The surface covered by this nanobody lies on KhpA, a bacterial RNA-binding protein. It spans the edge and face of a beta sheet, with a charged helix alongside.

The target sequence: MIEELVEYVAKSLADNPNVVQVTKTSKPRGVTYTLFLDPNDMGRVIGRNGRVAKAIRTLVSIAATREGIKAELEIRESGKA

The starting nanobody: DVQLVESGGGLVQPGGSLRLSCAASGRTFSTLVFGWFRQAPGKAREFVVAILPLGNTTDAVSLEGRFTISRDNAKNTVYLQINSLRPEDTAVYYCASLRSVSNIVVLDADSFQYWGQGTLVTVSS

The two are predicted to dock like this:
């Protein structure tokens, strides 16, 4: 499951994995996965010049293609209303 | 079991604002995921916005941030603030909830266990 892949990678990079959450929302044009992180973990998951986030999005795209769906990944800070 | 009762629907003009309320009864309000869905005549029920127990929110991107969910744990109430109302927002709005025991939450309608009866919002042309 793509959401499990996202959660696994995020928890592996995070200093505070217990705050990591992933939501999956199905839309007419595809699926959106939203990853919530502790603010202090944003830099680790985004990476220099967005390289880590881009790699995660590539993995999501590959997995989505194998399932025959379109997917997007949004990365957000946990605790923001 | 959780019971949900929506209120606040009505007739509004384009460009206006409306605040819907969802009174929740039952145990464990603070541990539930709450969501708002809507269903326009002749269309499938669609996801609008959700709030997780930790306060994180996710909305449908096509709604351009015009819909804001909040929760008041002291009053066991969830709110939906709708701004910049458009005629296409006319729909029955449903409050829904699900109990999540995981860091992964699927926000499809089929995942929600408890539903209100809905409140009608009409945006006049």
């Amino acid at each position: 499951m793509i959401e499990e892949l996202v959660e696994y990678v995020a928890k592996s990079l995070a200093d505070n994995p217990n705050v990591v959450q992933v939501t999956k929302t199905s839309k007419p044009r595809g699926v959106t996965y939203t990853l919530f992180l502790d603010p202090n973990d944003m830099g680790r998951v985004i990476g220099r010049n967005g390289r880590v986030a881009k790699a995660i999005r590539t993995l999501v795209s590959i997995a989505a293609t194998r399932e025959g769906i379109k997917a997007e990944l949004e990365i957000r800070e946990s605790g923001k209303a | 079991d959780v019971q949900l009762v929506e209120s606040g629907g009505g007739l509004v003009q384009p460009g206006g604002s409306l605040r819907l309320s969802c009174a929740a009864s039952g145990r464990t309000f603070s541990t539930l995921v709450f969501g708002w869905f809507r269903q326009a005549p002749g269309k499938a029920r669609e996801f609008v916005v959700a709030i997780l127990p930790l306060g994180n929110t996710t909305d449908a991107v096509s709604l351009e941030g015009r819909f804001t969910i909040s929760r008041d744990n002291a009053k066991n109430t969830v709110y939906l603030q709708i701004n910049s109302l458009r005629p296409e927002d006319t729909a029955v709005y449903y409050c829904a909830s699900l109990r999540s025991v995981s860091n992964i939450v699927v926000l499809d309608a089929d995942s929600f266990q408890y539903w209100g009866q809905g409140t009608l919002v009409t945006v006049s042309s």

Numbering runs sequentially along each chain, without an antibody scheme. All structures and outcomes here came from computational prediction, with nothing measured in an assay.

At the start, the binder's CDR3 paired backbone to backbone with target Val22 and Lys24, and rested against the helix. Its CDR2 lay across the sheet, near target Gln21, Thr23 and Phe36. This design was the first lead.

## Round 1: I104L

Swapped into the current lead, I104L was predicted to impair binding. Like isoleucine, this CDR3 leucine packed against target Glu3, Glu4 and Glu7, and it also reached Val22. The contacts did not explain the loss, though isoleucine's beta branch may suit a strand better.

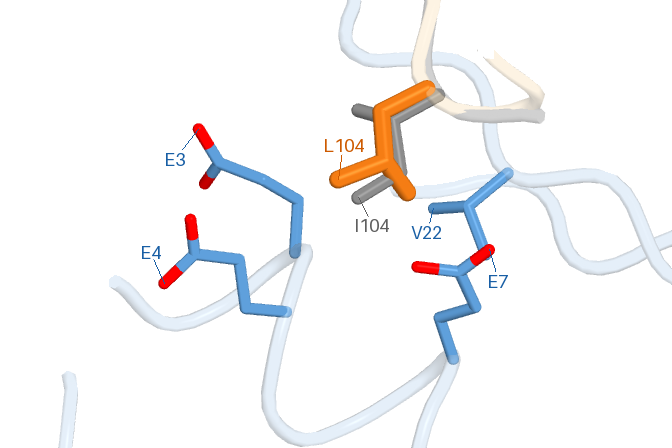
I104L beside target Glu3, Glu4, Glu7 and Val22, with the old side chain gray, the new one orange and the target's residues blue. Here and below, any dashes link polar atoms that lie close in one sampled model; the description keeps to bonds found in a majority of the models.

## Round 2: L54I

L54I likely made the binder neither tighter nor looser, so the lead stayed. Both CDR2 side chains only grazed target Gln21 and Gly79, with isoleucine also brushing Ser78, so shape probably mattered little.

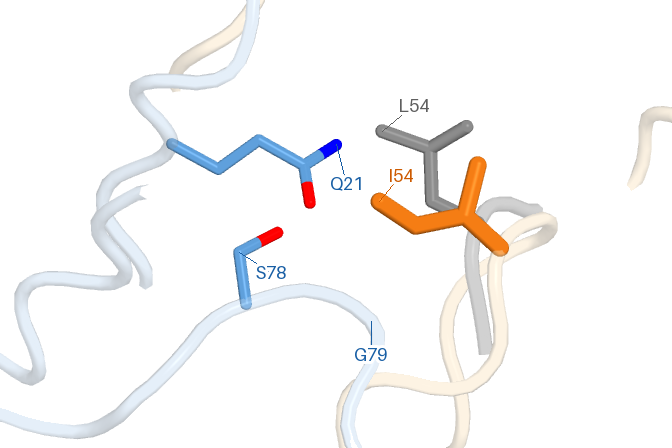
L54I near target Gln21, Ser78 and Gly79.

## Round 3: V105S

For V105S, predicted binding was far weaker than the current lead's. Binder Val105 had made backbone hydrogen bonds to target Val22 and Lys24; with serine, no reliable pose emerged. A hydrophobic, strand-favoring side chain may support that pairing.

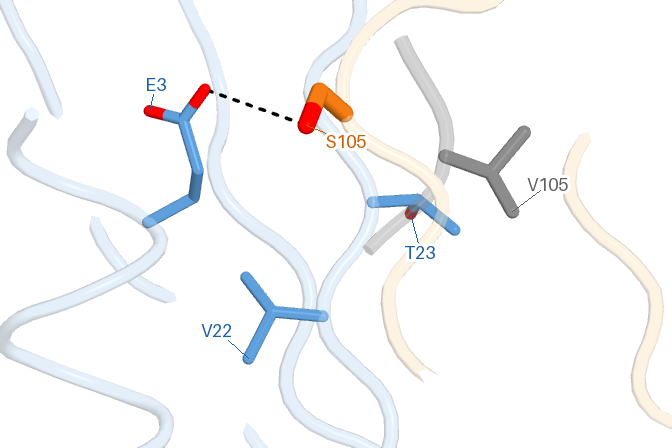
V105S with target Glu3, Val22 and Thr23.

## Round 4: G55D+N56Y+V105T

The computed outcome of G55D+N56Y+V105T was a large loss of binding, and the binder could not be placed with confidence. In CDR2, Gly55 had skimmed the target's tail, while Asn56 had hydrogen-bonded to target Gln21, Ser78 and the Gly79 backbone. Disturbing that network, or making position 105 polar, could have been responsible.

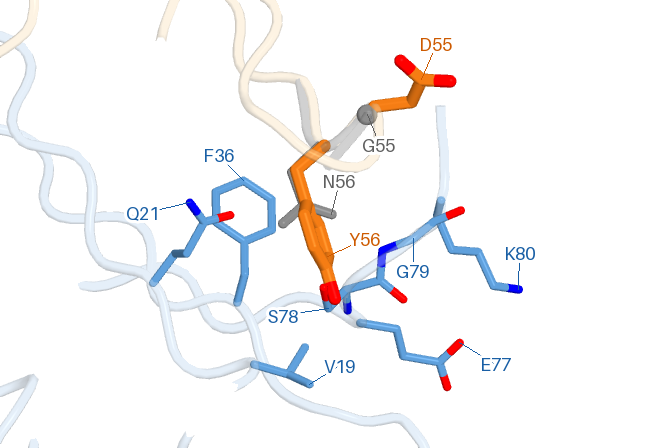
N56Y and G55D laid onto the earlier pose, near target Gln21, Phe36, Ser78 and Gly79.

## Round 5: N103S

Introduced into the current lead, N103S boosted predicted binding and was carried forward. In CDR3, asparagine had packed against target Val20 and Gln21. Serine kept the backbone bond to Val22 and hydrogen-bonded to Glu7 and Lys11 on the helix. A small hydroxyl, able to both donate and accept, plausibly suited those opposite charges.

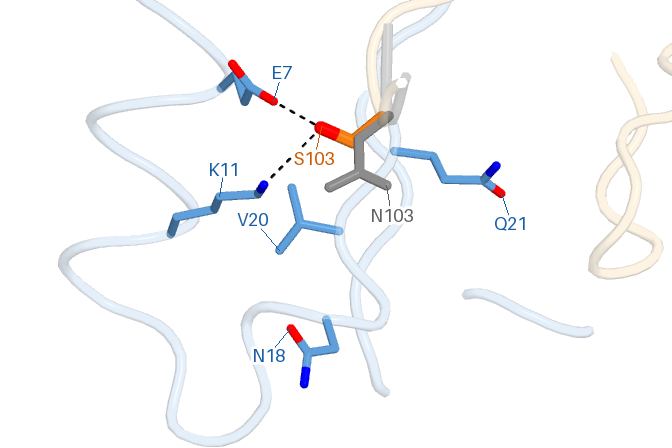
N103S among target Glu7, Lys11, Val20 and Gln21.

## Round 6: N56T+T58V+S103T

N56T+T58V+S103T likely made a far looser binder, with no dependable pose. Binder Asn56's network, Thr58's hydrogen bond to target Thr23 and Ser103's link to the helix were all put at risk together, so none could be singled out.

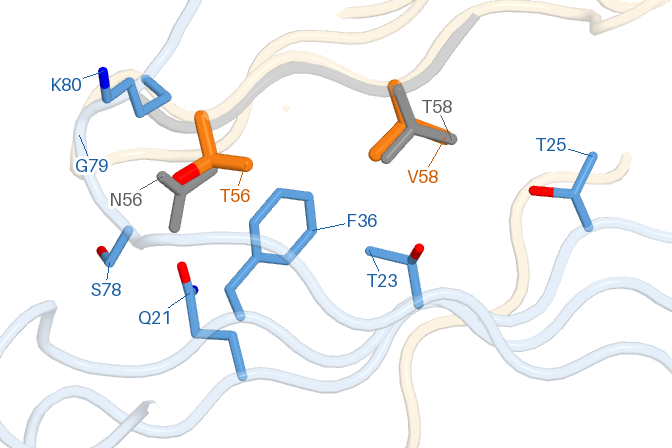
N56T and T58V laid onto the earlier pose, near target Gln21, Thr23, Phe36 and Ser78.

## Round 7: L54N+T58V+V105I

For L54N+T58V+V105I, modelled binding was stronger, and this became the current lead. Binder Asn54 hydrogen-bonded to target Gln21. Val58 traded threonine's hydrogen bond for packing on target Thr23 and Phe36, a reasonable setting for a nonpolar group. Ile105 kept the strand pairing and also leaned on Thr23, while binder Leu52 lost its packing. The credit could not be divided.

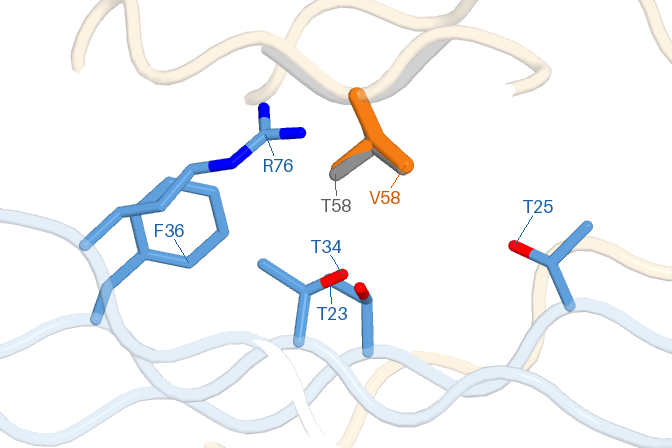
T58V with target Thr23, Thr25, Thr34 and Phe36.

## Round 8: T28G+S100P+V106Y

The predicted outcome of T28G+S100P+V106Y was a gain in binding, and all three were kept. In CDR3, Val106 had packed only on target Lys24; tyrosine also reached Glu3, packing and hydrogen-bonding there. Binder Leu52 regained contact with target Thr23 as Ile105 lost it. Positions 28 and 100 made no lasting contact, so tyrosine was the most visible explanation, though changes in loop shape may have contributed.

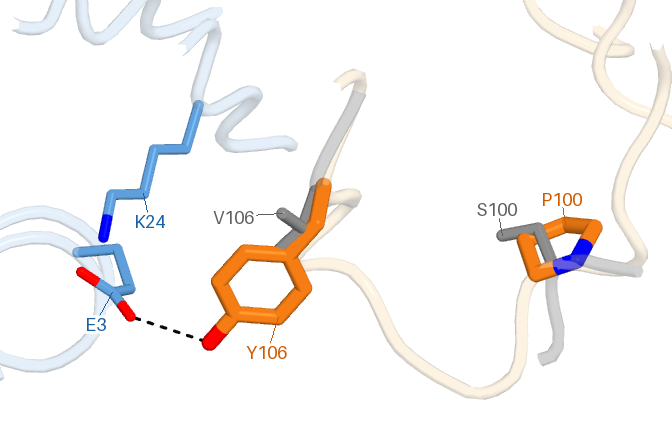
V106Y and S100P, with target Glu3 and Lys24.

## Round 9: T31R+Y106D+A109E

Placed in the current lead, T31R+Y106D+A109E was predicted to impair binding. Binder Asp106 still touched target Lys24 but lost Glu3, whose charge might repel it. Ser103's bond to target Lys11 also disappeared, and positions 31 and 109 stayed clear of the target.

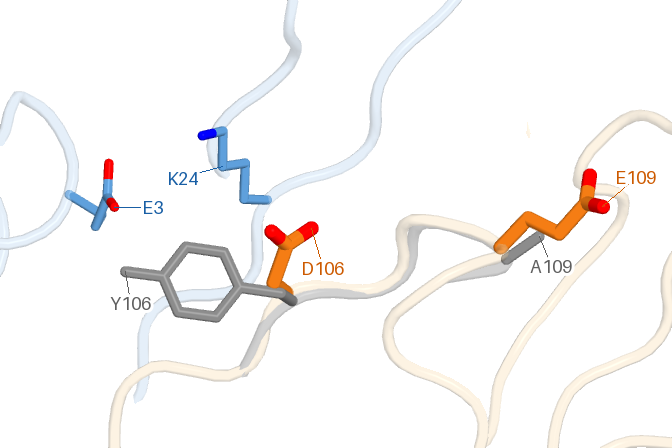
Y106D and A109E, with target Glu3 and Lys24.

## Round 10: L52F+D59T+I104R

L52F+D59T+I104R likely loosened binding greatly. Binder Arg104 formed a salt bridge with target Glu7, and Phe52 added packing on target Gln21. However, binder Asn54 lost its bond to that glutamine, and Thr59 gave up a faint contact with target Arg76. Matching the helix's charge was apparently not enough.

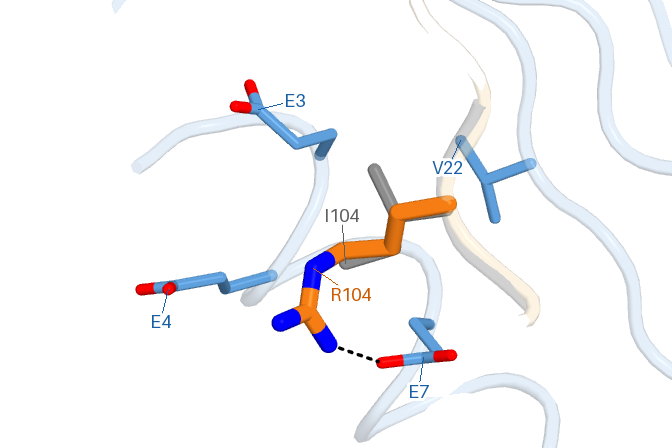
I104R beside target Glu3, Glu4 and Glu7.

## Round 11: N56I+S103R+L107S

For N56I+S103R+L107S, predicted binding was much weaker, and the binder sat differently. Its Ile56 merely brushed target Thr25, Ser26 and Lys27, and Arg103 found no steady partner. Ser107 lost leucine's packing on target Thr23 and backbone bond to Lys24. Anchors in both loops had gone at once.

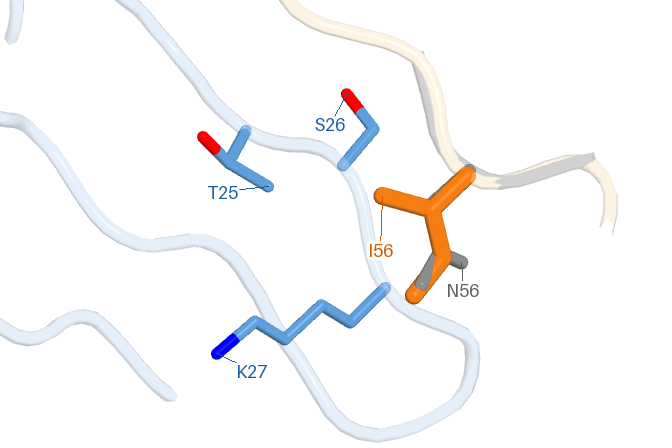
N56I with the old binder laid onto the new pose, near target Thr25, Ser26 and Lys27.

## Round 12: I104R+Y106T+D108Q

The modelled outcome of I104R+Y106T+D108Q was a steep loss of binding, without a trustworthy pose. Binder Asp108 had only skirted target Lys24 and Ser26, so replacing Ile104 and Tyr106, which both packed on the helix, seemed the likelier cause.

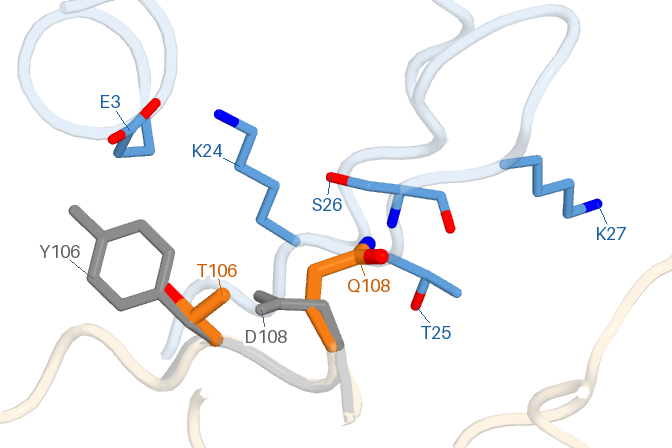
D108Q and Y106T laid onto the earlier pose, near target Glu3, Lys24 and Ser26.

## Round 13: L52I+V58I+S103R

Swapped into the current lead, L52I+V58I+S103R weakened predicted binding. Binder Arg103 reached target Asn18 and Gln21, but gave up serine's bonds to the helix and put positive charge near Lys11, probably at a cost. Ile58 packed as valine had. Ile52 shifted from target Thr23 to Gln21, which lost its bond to binder Asn56.

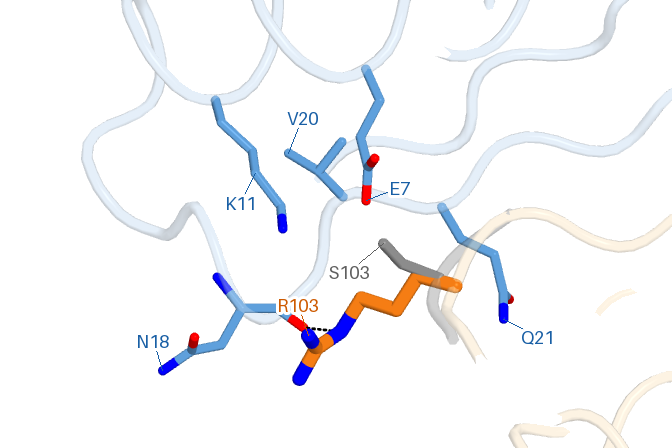
S103R among target Glu7, Lys11, Asn18 and Gln21.

## Round 14: L52F+N54V+Y106V

L52F+N54V+Y106V likely gave a looser binder. Phe52 again packed on target Gln21, but that glutamine lost its hydrogen bonds to binder positions 54 and 56. Val106 no longer reached target Glu3. Added packing apparently failed to replace these polar contacts.

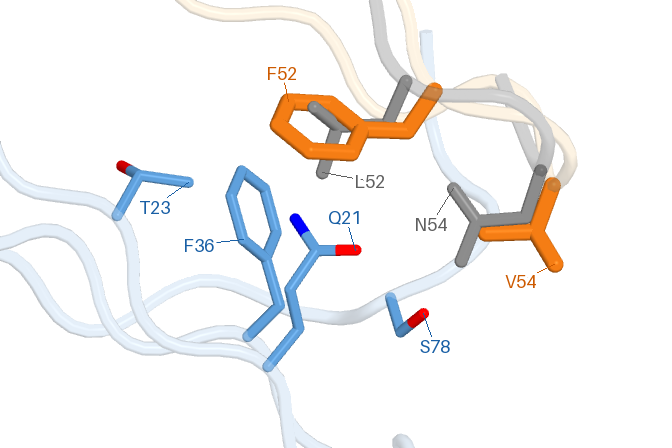
L52F and N54V near target Gln21, Thr23, Phe36 and Ser78.

## Round 15: S103Y+I104Y+Y106D

For S103Y+I104Y+Y106D, computed binding fell far below the current lead's. Binder Tyr103 packed on target Glu7 without serine's side-chain bonds, and Tyr104 turned from Glu4 and Glu7 toward Val22 and Lys24. Asp106 gained a salt bridge to Lys24 but lost Glu3. The bulky rings may have spoiled the fit against the helix.

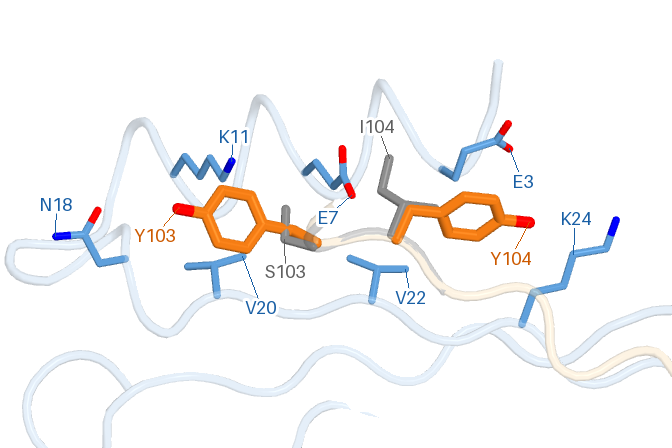
S103Y and I104Y with target Glu3, Glu7, Lys11, Val22 and Lys24.

## Round 16: N56G+I104T+I105L

The predicted outcome of N56G+I104T+I105L was a large loss of binding. Binder Gly56 lost asparagine's whole network, and Thr104 exchanged some helix packing for a hydrogen bond to target Glu7. Leu105 kept the strand pairing. It and binder Leu52 and Asn54 gained contacts, seemingly too little to compensate.

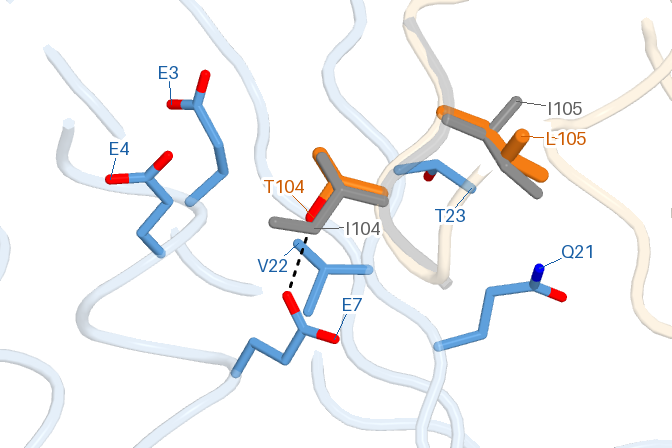
I105L and I104T near target Glu3, Glu7, Gln21 and Thr23.

## Round 17: N56Q+V58D+D108E

Built into the current lead, N56Q+V58D+D108E was predicted to impair binding severely. Binder Gln56 packed in the same area as asparagine without its hydrogen bonds, suggesting that the amide's reach mattered. Asp58 bonded to target Thr23 but stopped packing on Phe36, a poor neighbor for a charge. Glu108 drifted out of contact.

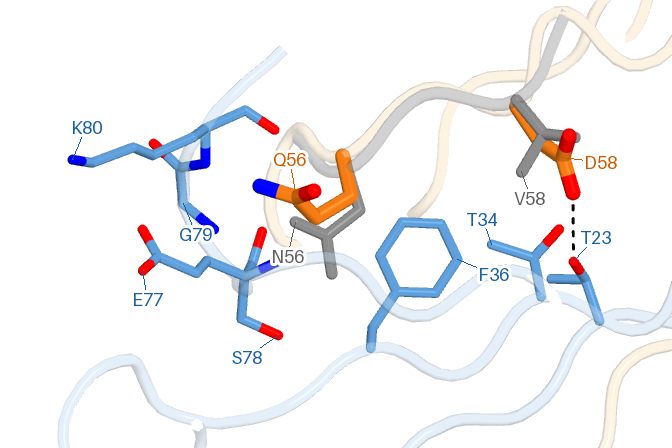
N56Q and V58D near target Thr23, Phe36, Ser78 and Gly79.

## Round 18: L52M+D59Y+S103V

L52M+D59Y+S103V likely made the binder much looser. Its Val103 touched target Glu7 but had no hydroxyl to offer Glu7 or Lys11. Met52 and Ile105 gained packing on target Gln21 as binder Asn54's bond there vanished, and Tyr59 made no steady contact. The lost hydrogen bonds may explain the drop.

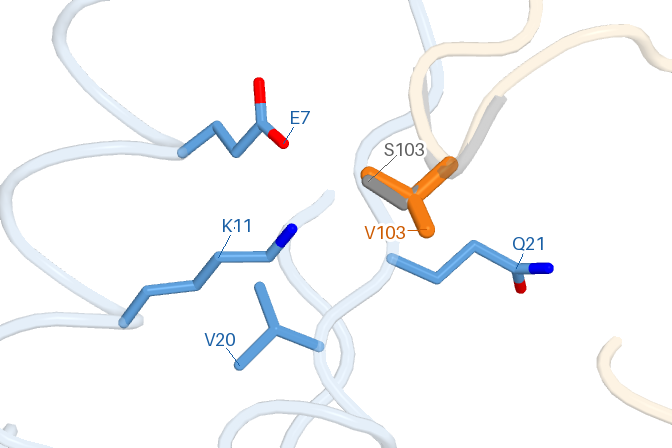
S103V among target Glu7, Lys11, Val20 and Gln21.

## What this target wants

The best design was the lead from round 8, carrying T28G+L54N+T58V+S100P+N103S+V105I+V106Y. It had a confidently modelled interface and was predicted to bind far better than the start.

Its sequence: DVQLVESGGGLVQPGGSLRLSCAASGRGFSTLVFGWFRQAPGKAREFVVAILPNGNTVDAVSLEGRFTISRDNAKNTVYLQINSLRPEDTAVYYCASLRPVSSIIYLDADSFQYWGQGTLVTVSS

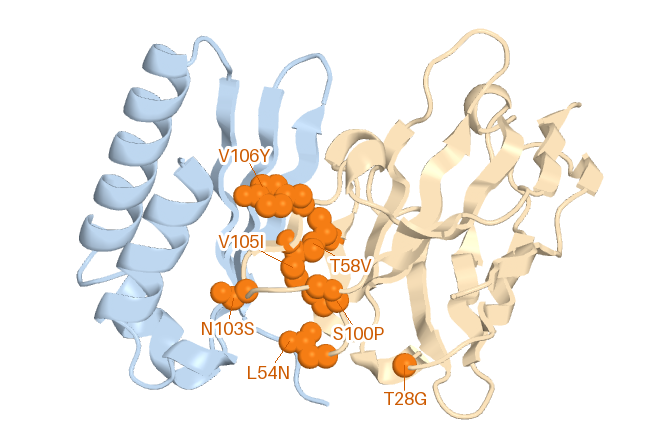
The final complex, with the target pale blue, the binder pale orange and side chains that differ from the start as orange spheres.

The predictions favored a CDR3 that paired with target Val22 and Lys24 through the backbone of binder positions 103, 105 and 107, with valine or isoleucine at 105 and leucine retained at 107. Toward the helix, they favored a small hydroxyl at 103 for target Glu7 and Lys11, isoleucine at 104 against the glutamates, and tyrosine at 106 spanning target Glu3 and Lys24.

In CDR2, they favored asparagines at 54 and 56 around target Gln21, with 56 also bonding to Ser78 and Gly79, and modest nonpolar side chains at 52 and 58 over target Thr23 and Phe36. Every variant that replaced binder Asn56 fared far worse, although each carried other substitutions. Only the preferences at 103, 104 and 105 had support from single substitutions.

The predictions argued against a small polar residue at 105 and, less directly, against bulk or positive charge at 103 and aspartate at 58 or 106. New salt bridges never rescued a variant that had given up the lead's existing contacts.